# Shaping a minibinder against a VRR-NUC domain

The target is a VRR-NUC domain-containing protein from Alteromonadales. Its binding site is an exposed strand edge flanked by two helices and several loops.

Target sequence: MASQLEDQHQIALIDWSHRQKLPTSPTVKKGAFVSDYLFHIPNGGKRGKLEAVRFKRMGVKAGVSDLFLPVPLHSFSGLWVELKAPFIDSKDKNYPSKDQREWLDKMSVAGFAVAVCYGWLEAKDIICNYLVGKA

Starting minibinder: MVRLEPEGDYRVVRAYDPATGRVIAESPMPPEDSVSVAYDPESRIARVRTERGGKWLAKLRDV

The two are predicted to dock like this:
């Protein structure tokens, strides 16, 4: 379950995405912003038992990353981002769960770029790097 | 100097100060089957390749 701080950072990232243009490419409408494509997969949150069973039967999967940018660029098919709250002391890192690591591993092998980001500023930097394609 | 090092069930990309040998930046990484790291010190972003052909981007944070 995402923390309040994590949610605040996700909101800040989405706010930024409205102001960041995508590079021109065959797969992206001219003048598009990151927010036109970047979206959140709401696979967490509190649910009653019956609702949780229903969502699982409808295809909700444990470990799916918080954010996906379905824009193919620079030989990648898109970018998956697992967003975590920032930390001050490295000993307090909130590492991705086993399910989250397994999802990202599958996505990386499938040809997507993947990242775990602590705070919205790291996520912004990663997305910008993805857009530019620096090796 | 950048290295990919083991850390329990995962790996960590670490940047070292060549003069002192101290870790100056780091980022946690996916499982331990990584085979190479390319690092851009201006952006502080590392690109990690895994044995199965995976591609990870990691922003290194100052320590």
């Amino acid at each position: 379950m995402a923390s309040q701080l994590e949610d605040q950072h996700q909101i800040a990232l989405i706010d930024w995405s409205h102001r960041q243009k995508l590079p021109t490419s065959p797969t992206v409408k001219k003048g598009a912003f990151v927010s036109d494509y970047l979206f959140h997969i709401p696979n967490g949150g509190k649910r009653g038992k019956l609702e949780a069973v229903r969502f699982k039967r409808m295809g909700v999967k444990a470990g799916v990353s918080d954010l996906f940018l379905p824009v193919p660029l620079h030989s990648f098919s898109g970018l998956w981002v697992e967003l975590k709250a920032p930390f001050i002391d490295s000993k307090d890192k909130n590492y991705p769960s086993k399910d989250q690591r397994e999802w990202l591993d599958k996505m990386s092998v499938a040809g997507f770029a993947v990242a775990v980001c602590y705070g919205w500023l790291e996520a912004k930097d990663i997305i910008c790097n993805y857009l530019v394609g620096k090796a | 100097m950048v290295r990919l090092e083991p850390e329990g069930d995962y790996r960590v990309v670490r940047a070292y100060d060549p003069a002192t040998g101290r870790v100056i930046a780091e980022s946690p990484m996916p499982p331990e089957d990584s085979v190479s790291v390319a690092y851009d010190p201006e952006s502080r972003i590392a690109r990690v390749r895994t044995e199965r052909g995976g591609k990870w981007l990691a922003k290194l944070r100052d320590v």

The effect of each swap was inferred from predicted structures, so all poses and outcomes are computed, not measured.

The binder has 63 residues, and every residue numbered higher belongs to the target. At the start, the binder's sixth strand paired with the target's strand through backbone hydrogen bonds from K55 and L57 to V114. One flanking helix presented L104, D105 and S108, and the other E122, D125 and I126. Each mutant was compared with the working design, the best one found up to that point.

## The rim and the flanking helices

The first mutant was Y10W/R61K. Y10, on the binder's second strand, rested against the target's Y95, while the loop residue R61 lay on F87 and Y118 and formed a salt bridge with E122. With these swaps introduced, predicted affinity held steady, and neither was kept. W10 additionally reached R101, and K61 retained the salt bridge but left Y118, so a small gain and loss may have cancelled.

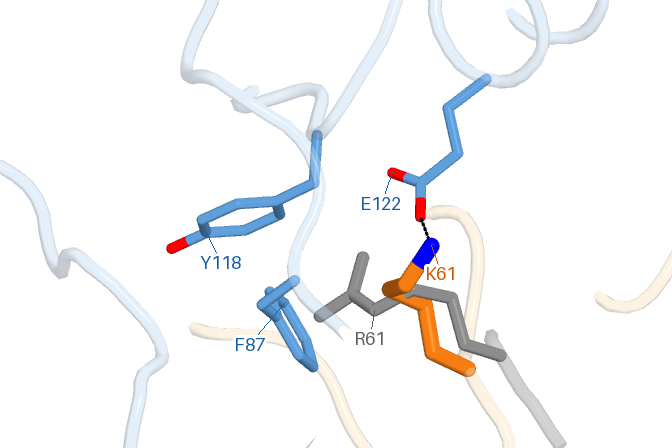
R61K beside target F87, Y118 and E122, with the old side chain gray, the new one orange and target residues blue. Throughout, dashed lines are the polar contacts of just the one model drawn; the discussion ignores those that don't recur across predictions.

Next came I45R/A58E. I45, on the fifth strand, sat against the target's D125, I126 and N129, and A58, on the sixth, grazed I126. The computed verdict for binding was severe impairment. The mutant had no reliable pose. Both swaps put charge near the hydrophobic I126, which may have been costly.

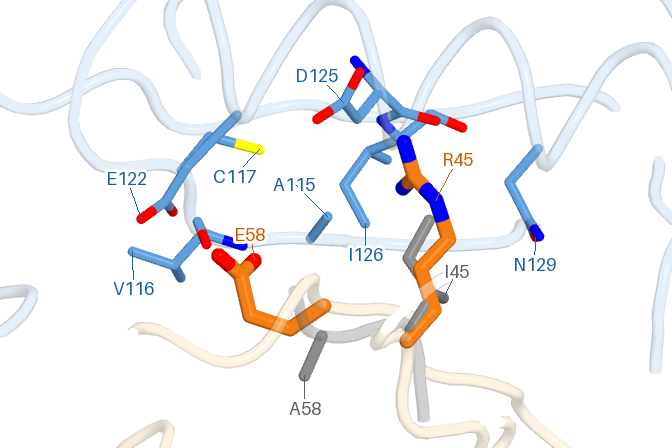
I45R/A58E laid onto the earlier pose, near target E122, D125, I126 and N129.

In E26D/R52P, the third-strand E26 had no lasting target contact, whereas the loop residue R52 formed a salt bridge with D105 and leaned on V109. In the prediction, the pair appeared to compromise binding heavily. No convincing placement emerged. Proline cannot form that salt bridge and restricts the backbone, perhaps distorting the turn into the sixth strand.

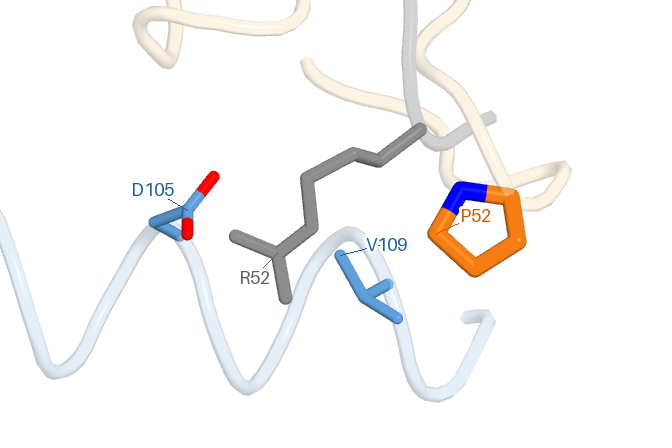
R52P beside target D105 and V109.

## The paired strand and its neighbors

P28S/K55L changed a loop proline that lay on the target's Y95 and Y118, and a sixth-strand lysine that touched F76. With both introduced, predicted affinity rose, and this became the working design. S28 hydrogen-bonded to K93, and L55 kept the strand pairing while contacting both F76 and A113. Elsewhere, L57 gained Y130 and R49 bonded to the backbone of A135, although R52 lost its salt bridge. Leucine plausibly suited this nonpolar patch better than lysine, but either swap could have contributed.

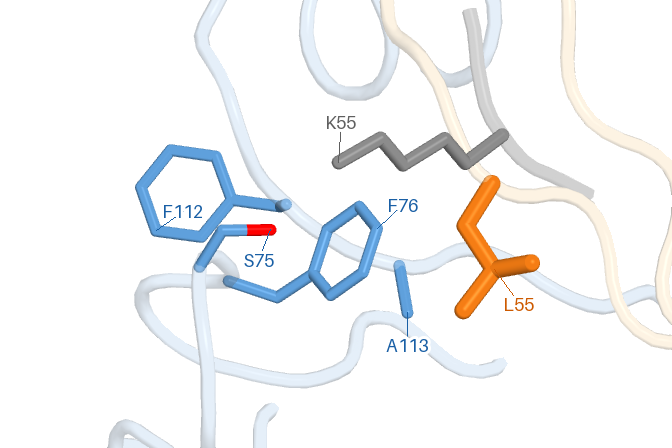
K55L beside target F76, F112 and A113.

G53W/W56R altered two sixth-strand positions. G53 only brushed the target's F76, while W56 covered L104, D105, S108 and V114 and hydrogen-bonded to S108. The modelled verdict was impairment. The pose became uncertain. Arginine would replace a broad ring with charge over a partly hydrophobic surface, and tryptophan might not accommodate a backbone shape allowed by glycine.

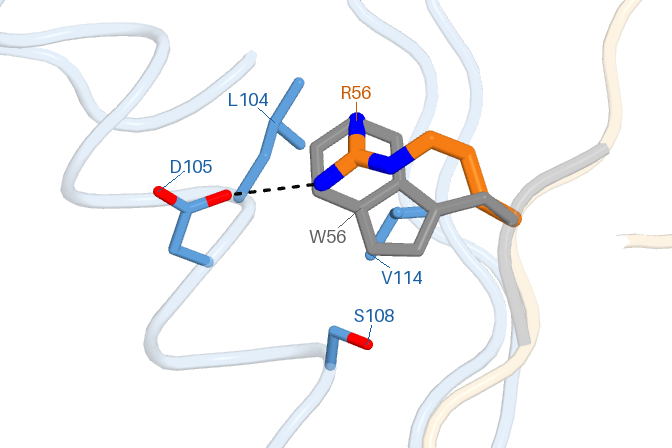
W56R beside target L104, D105, S108 and V114.

E32R/K59Y replaced a loop glutamate with no consistent contact and a sixth-strand lysine that lay along the target's E122 and formed a salt bridge with D125. According to the prediction, the pair appeared to boost binding, and both swaps were carried forward. Y59 stayed against E122 without the salt bridge, and R32 found no regular partner. Meanwhile, M29 met P96 and R52 regained D105. Charge at position 59 was evidently dispensable here, and the benefit may have been partly indirect.

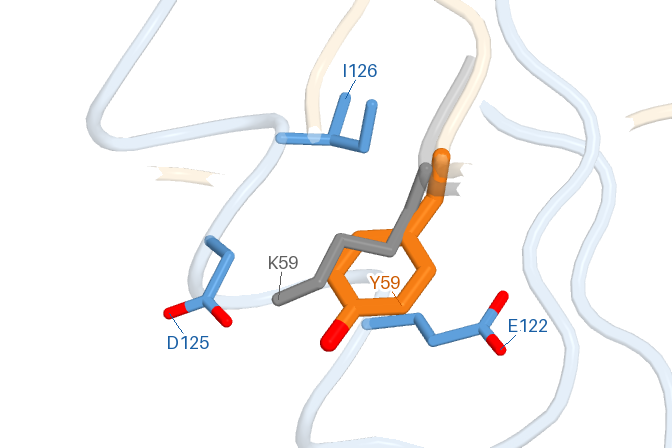
K59Y beside target E122, D125 and I126.

In R49T/L57R, the fifth-strand R49 had only glancing contact with the target's F76 and A135, while L57 paired with V114 and nestled against I126 and Y130. With these swaps introduced, predicted affinity fell sharply. The binder could not be placed with confidence. Burying arginine's charge in leucine's hydrophobic niche was a likely cause.

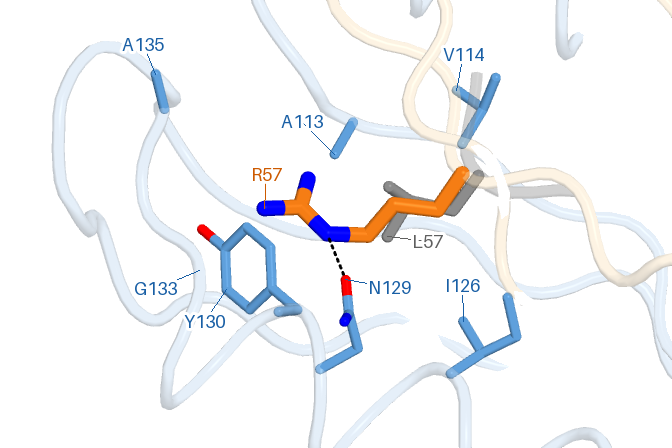
L57R among target A113, V114, I126 and Y130.

S28R/A58W enlarged the loop serine bonded to the target's K93 and the strand alanine that skimmed I126. The computed verdict was a large impairment. The binder shifted: R28 now lay on K134, W58 barely reached F76 and S108, and M29 left P96 and R101. One or both side chains may have been too bulky for the original arrangement.

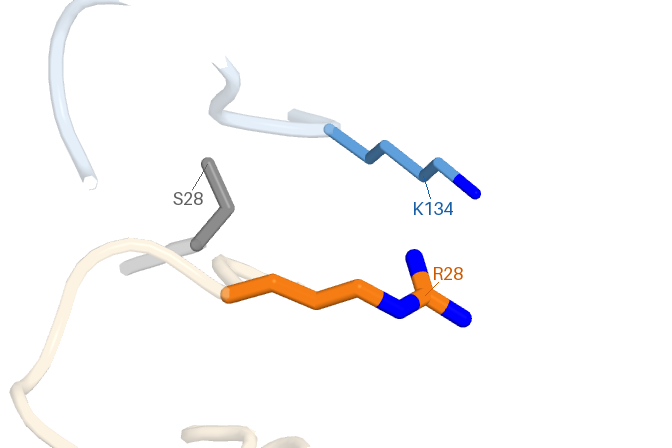
S28R beside target K134, with the old binder laid onto the new pose.

L57R/Y59D put charges in place of the leucine against the target's I126 and Y130 and the tyrosine against E122. In the model, this appeared to compromise binding severely. Again there was no dependable pose. Besides the probable cost of burying R57, D59 would face repulsion from the acidic E122 and D125.

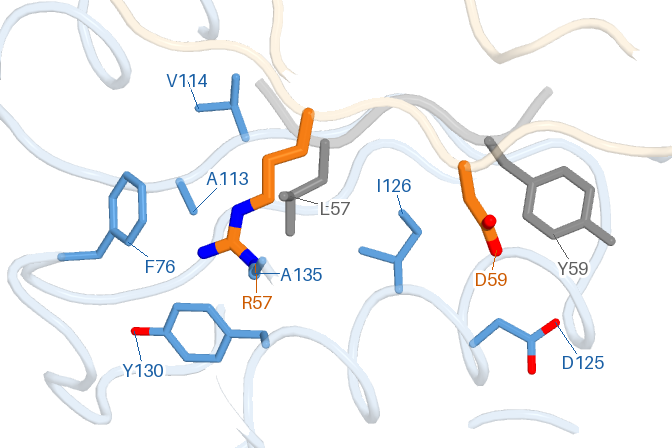
L57R/Y59D near target V114, D125, I126 and Y130.

## The periphery and the hydrophobic patches

I24V/E51R changed a third-strand residue and a loop residue, neither in regular contact with the target. With the pair introduced, predicted affinity stayed about level, and the working design was retained. The new side chains also stayed clear, while M29 traded R101 for Y95. These positions seemed tolerant, even of a charge reversal at 51.

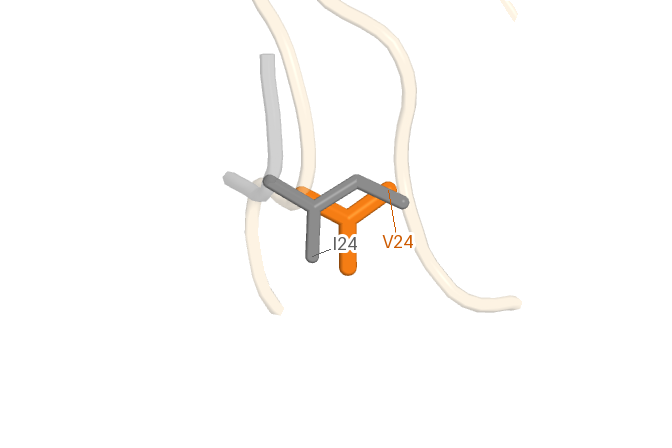
I24V, with no target residue close enough to be drawn.

R49W/L57F substituted aromatic rings for the arginine that skirted the target's F76 and A135 and the leucine on I126 and Y130. The predicted verdict for binding was impairment. F57 kept the leucine's contacts and added L79 and A113, but W49 had no stable partner and M29 lost R101. The contacts did not clearly explain the decline, a reminder that touching more residues need not mean fitting better.

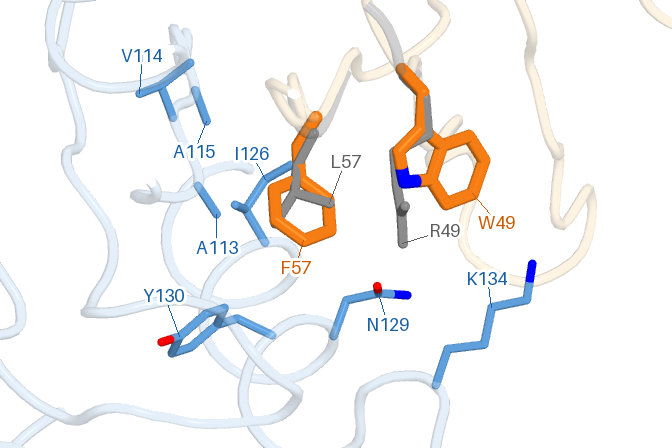
R49W/L57F near target A113, I126, Y130 and K134.

L55K/Y59V restored lysine where leucine lay on the target's F76 and A113, and shortened the residue against E122. In the prediction, the pair appeared to weaken binding greatly. No trustworthy pose remained. The starting design had accommodated K55, so lysine alone was an incomplete explanation; valine may also have been too short to cover the helix.

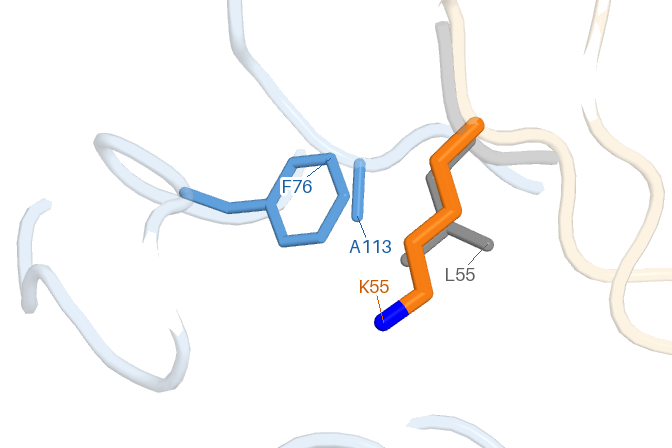
L55K beside target F76 and A113.

L55D/Y59F revisited the same residues, the leucine on F76 and A113 and the tyrosine on E122. With these swaps introduced, modelled affinity dropped steeply. F59 still touched E122, and D55 kept the strand pairing and F76 but lost A113. W56 also parted from S108, and M29 from R101. A short, charged side chain on a nonpolar patch seemed the likelier culprit, though tyrosine's missing hydroxyl could also have mattered.

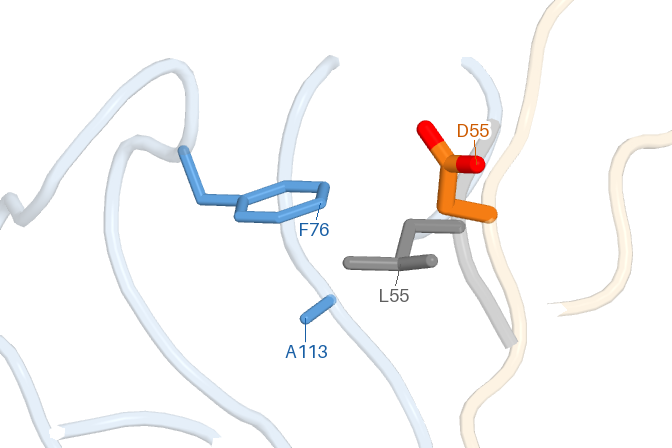
L55D beside target F76 and A113.

## The loop around position 28 and the strand beside it

P30I/Y39F changed a loop proline and a fourth-strand tyrosine, neither of which steadily touched the target. The computed verdict was a large improvement, and this became the working design. I30 and F39 made no lasting contacts either, but S28 now settled against the target's V116 and Y118 and hydrogen-bonded to the V116 backbone. Removing proline may have let the loop reseat itself, or F39 may have altered the binder's internal packing.

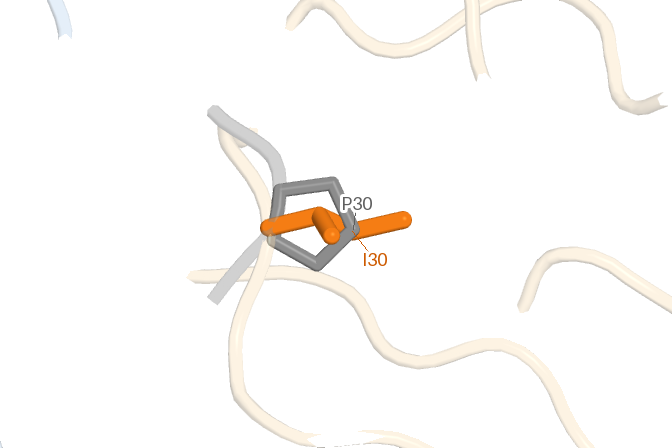
P30I, with no target residue near enough to be shown.

L57F/A58Y placed rings at neighboring strand positions, where leucine had contacted the target's I126 and Y130 and alanine had just reached I126. In the model, the pair appeared to compromise binding badly. F57 spread onto L79, A113, A115 and N129, while Y58 had no steady contact. S28 lost its hold on V116, and M29 moved from P96 to Y95. The added bulk may have pushed the loop out of place.

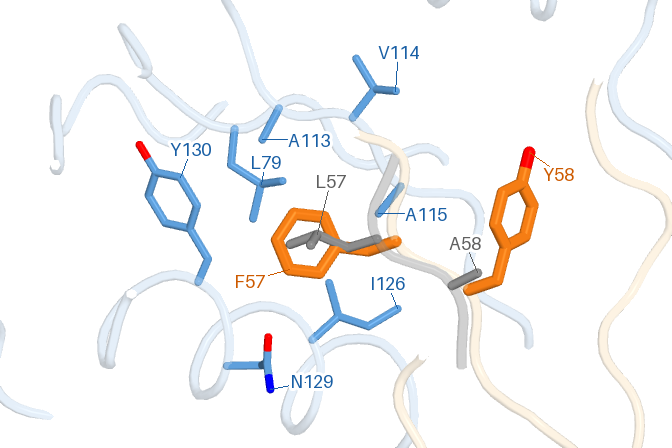
L57F/A58Y near target L79, A113, A115, I126 and Y130.

S28F/R61K replaced the serine bonded to the target's V116 backbone and the arginine that lay on F87 and Y118, near K93, with a salt bridge to E122. With both introduced, predicted affinity fell. F28 touched Y95, P96 and V116 but could not supply serine's hydroxyl. K61 kept the salt bridge, yet neither new residue reached Y118, and M29 lost P96. Since R61K had appeared in a neutral mutant earlier, suspicion fell mainly on F28.

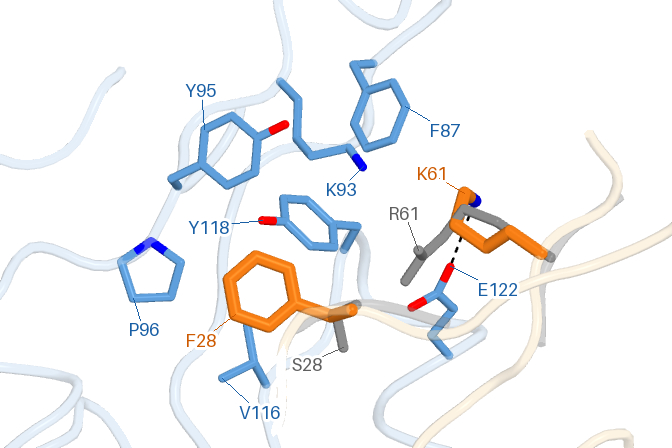
S28F/R61K among target F87, Y95, P96, V116, Y118 and E122.

L55M/A58F changed the leucine on the target's F76 and A113, whose backbone now also bonded to S108, and the alanine at the edge of I126. The modelled verdict was severe impairment. M55 lost A113 and S108, and F58 only grazed V116 and I126. S28 came away from V116 and M29 from P96, despite new hydrogen bonds from S43 and R47 to N129. As with tyrosine at 58, a ring there may have displaced the loop.

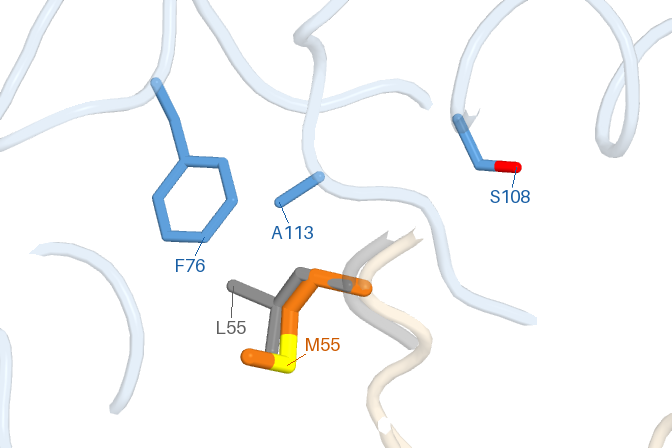
L55M beside target F76, S108 and A113.

## The resulting interface

The best design overall was the P30I/Y39F mutant, carrying P28S/P30I/E32R/Y39F/K55L/K59Y relative to the start. It was predicted to bind far better than the starting design, with a confidently modelled interface.

Final sequence: MVRLEPEGDYRVVRAYDPATGRVIAESSMIPRDSVSVAFDPESRIARVRTERGGLWLAYLRDV

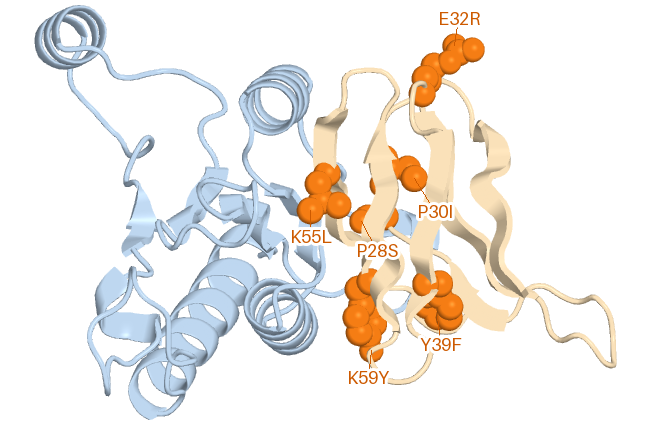
The final complex, with the target pale blue, the binder pale orange and side chains that differ from the start as orange spheres.

## What the target wants from a binder

Because swaps came in pairs, preferences at single positions remain inferences. The predictions favor a binder strand paired with the target's V114 and lined with well-fitted hydrophobic side chains: leucine at 55 for F76 and A113, tryptophan at 56 for L104 and S108, and leucine at 57 for I126 and Y130. They also favor alanine at 58, and tyrosine at 59 against E122 and D125.

Around that strand, the favored design has I45 on the target's I126, arginines at 52 and 61 for the acidic D105 and E122, and R47 and R49 bonding to the backbone of K134 and A135. A small hydrogen-bonding residue at 28 suits the V116 backbone, with M29 on P96 and R101. The I30/F39 pair appears to support that loop without touching the target.

The predictions argue against charge at 45 and 55 to 58, proline at 52, large side chains at 28 and 58, and a ring at 57, where extra contacts came with no computed benefit.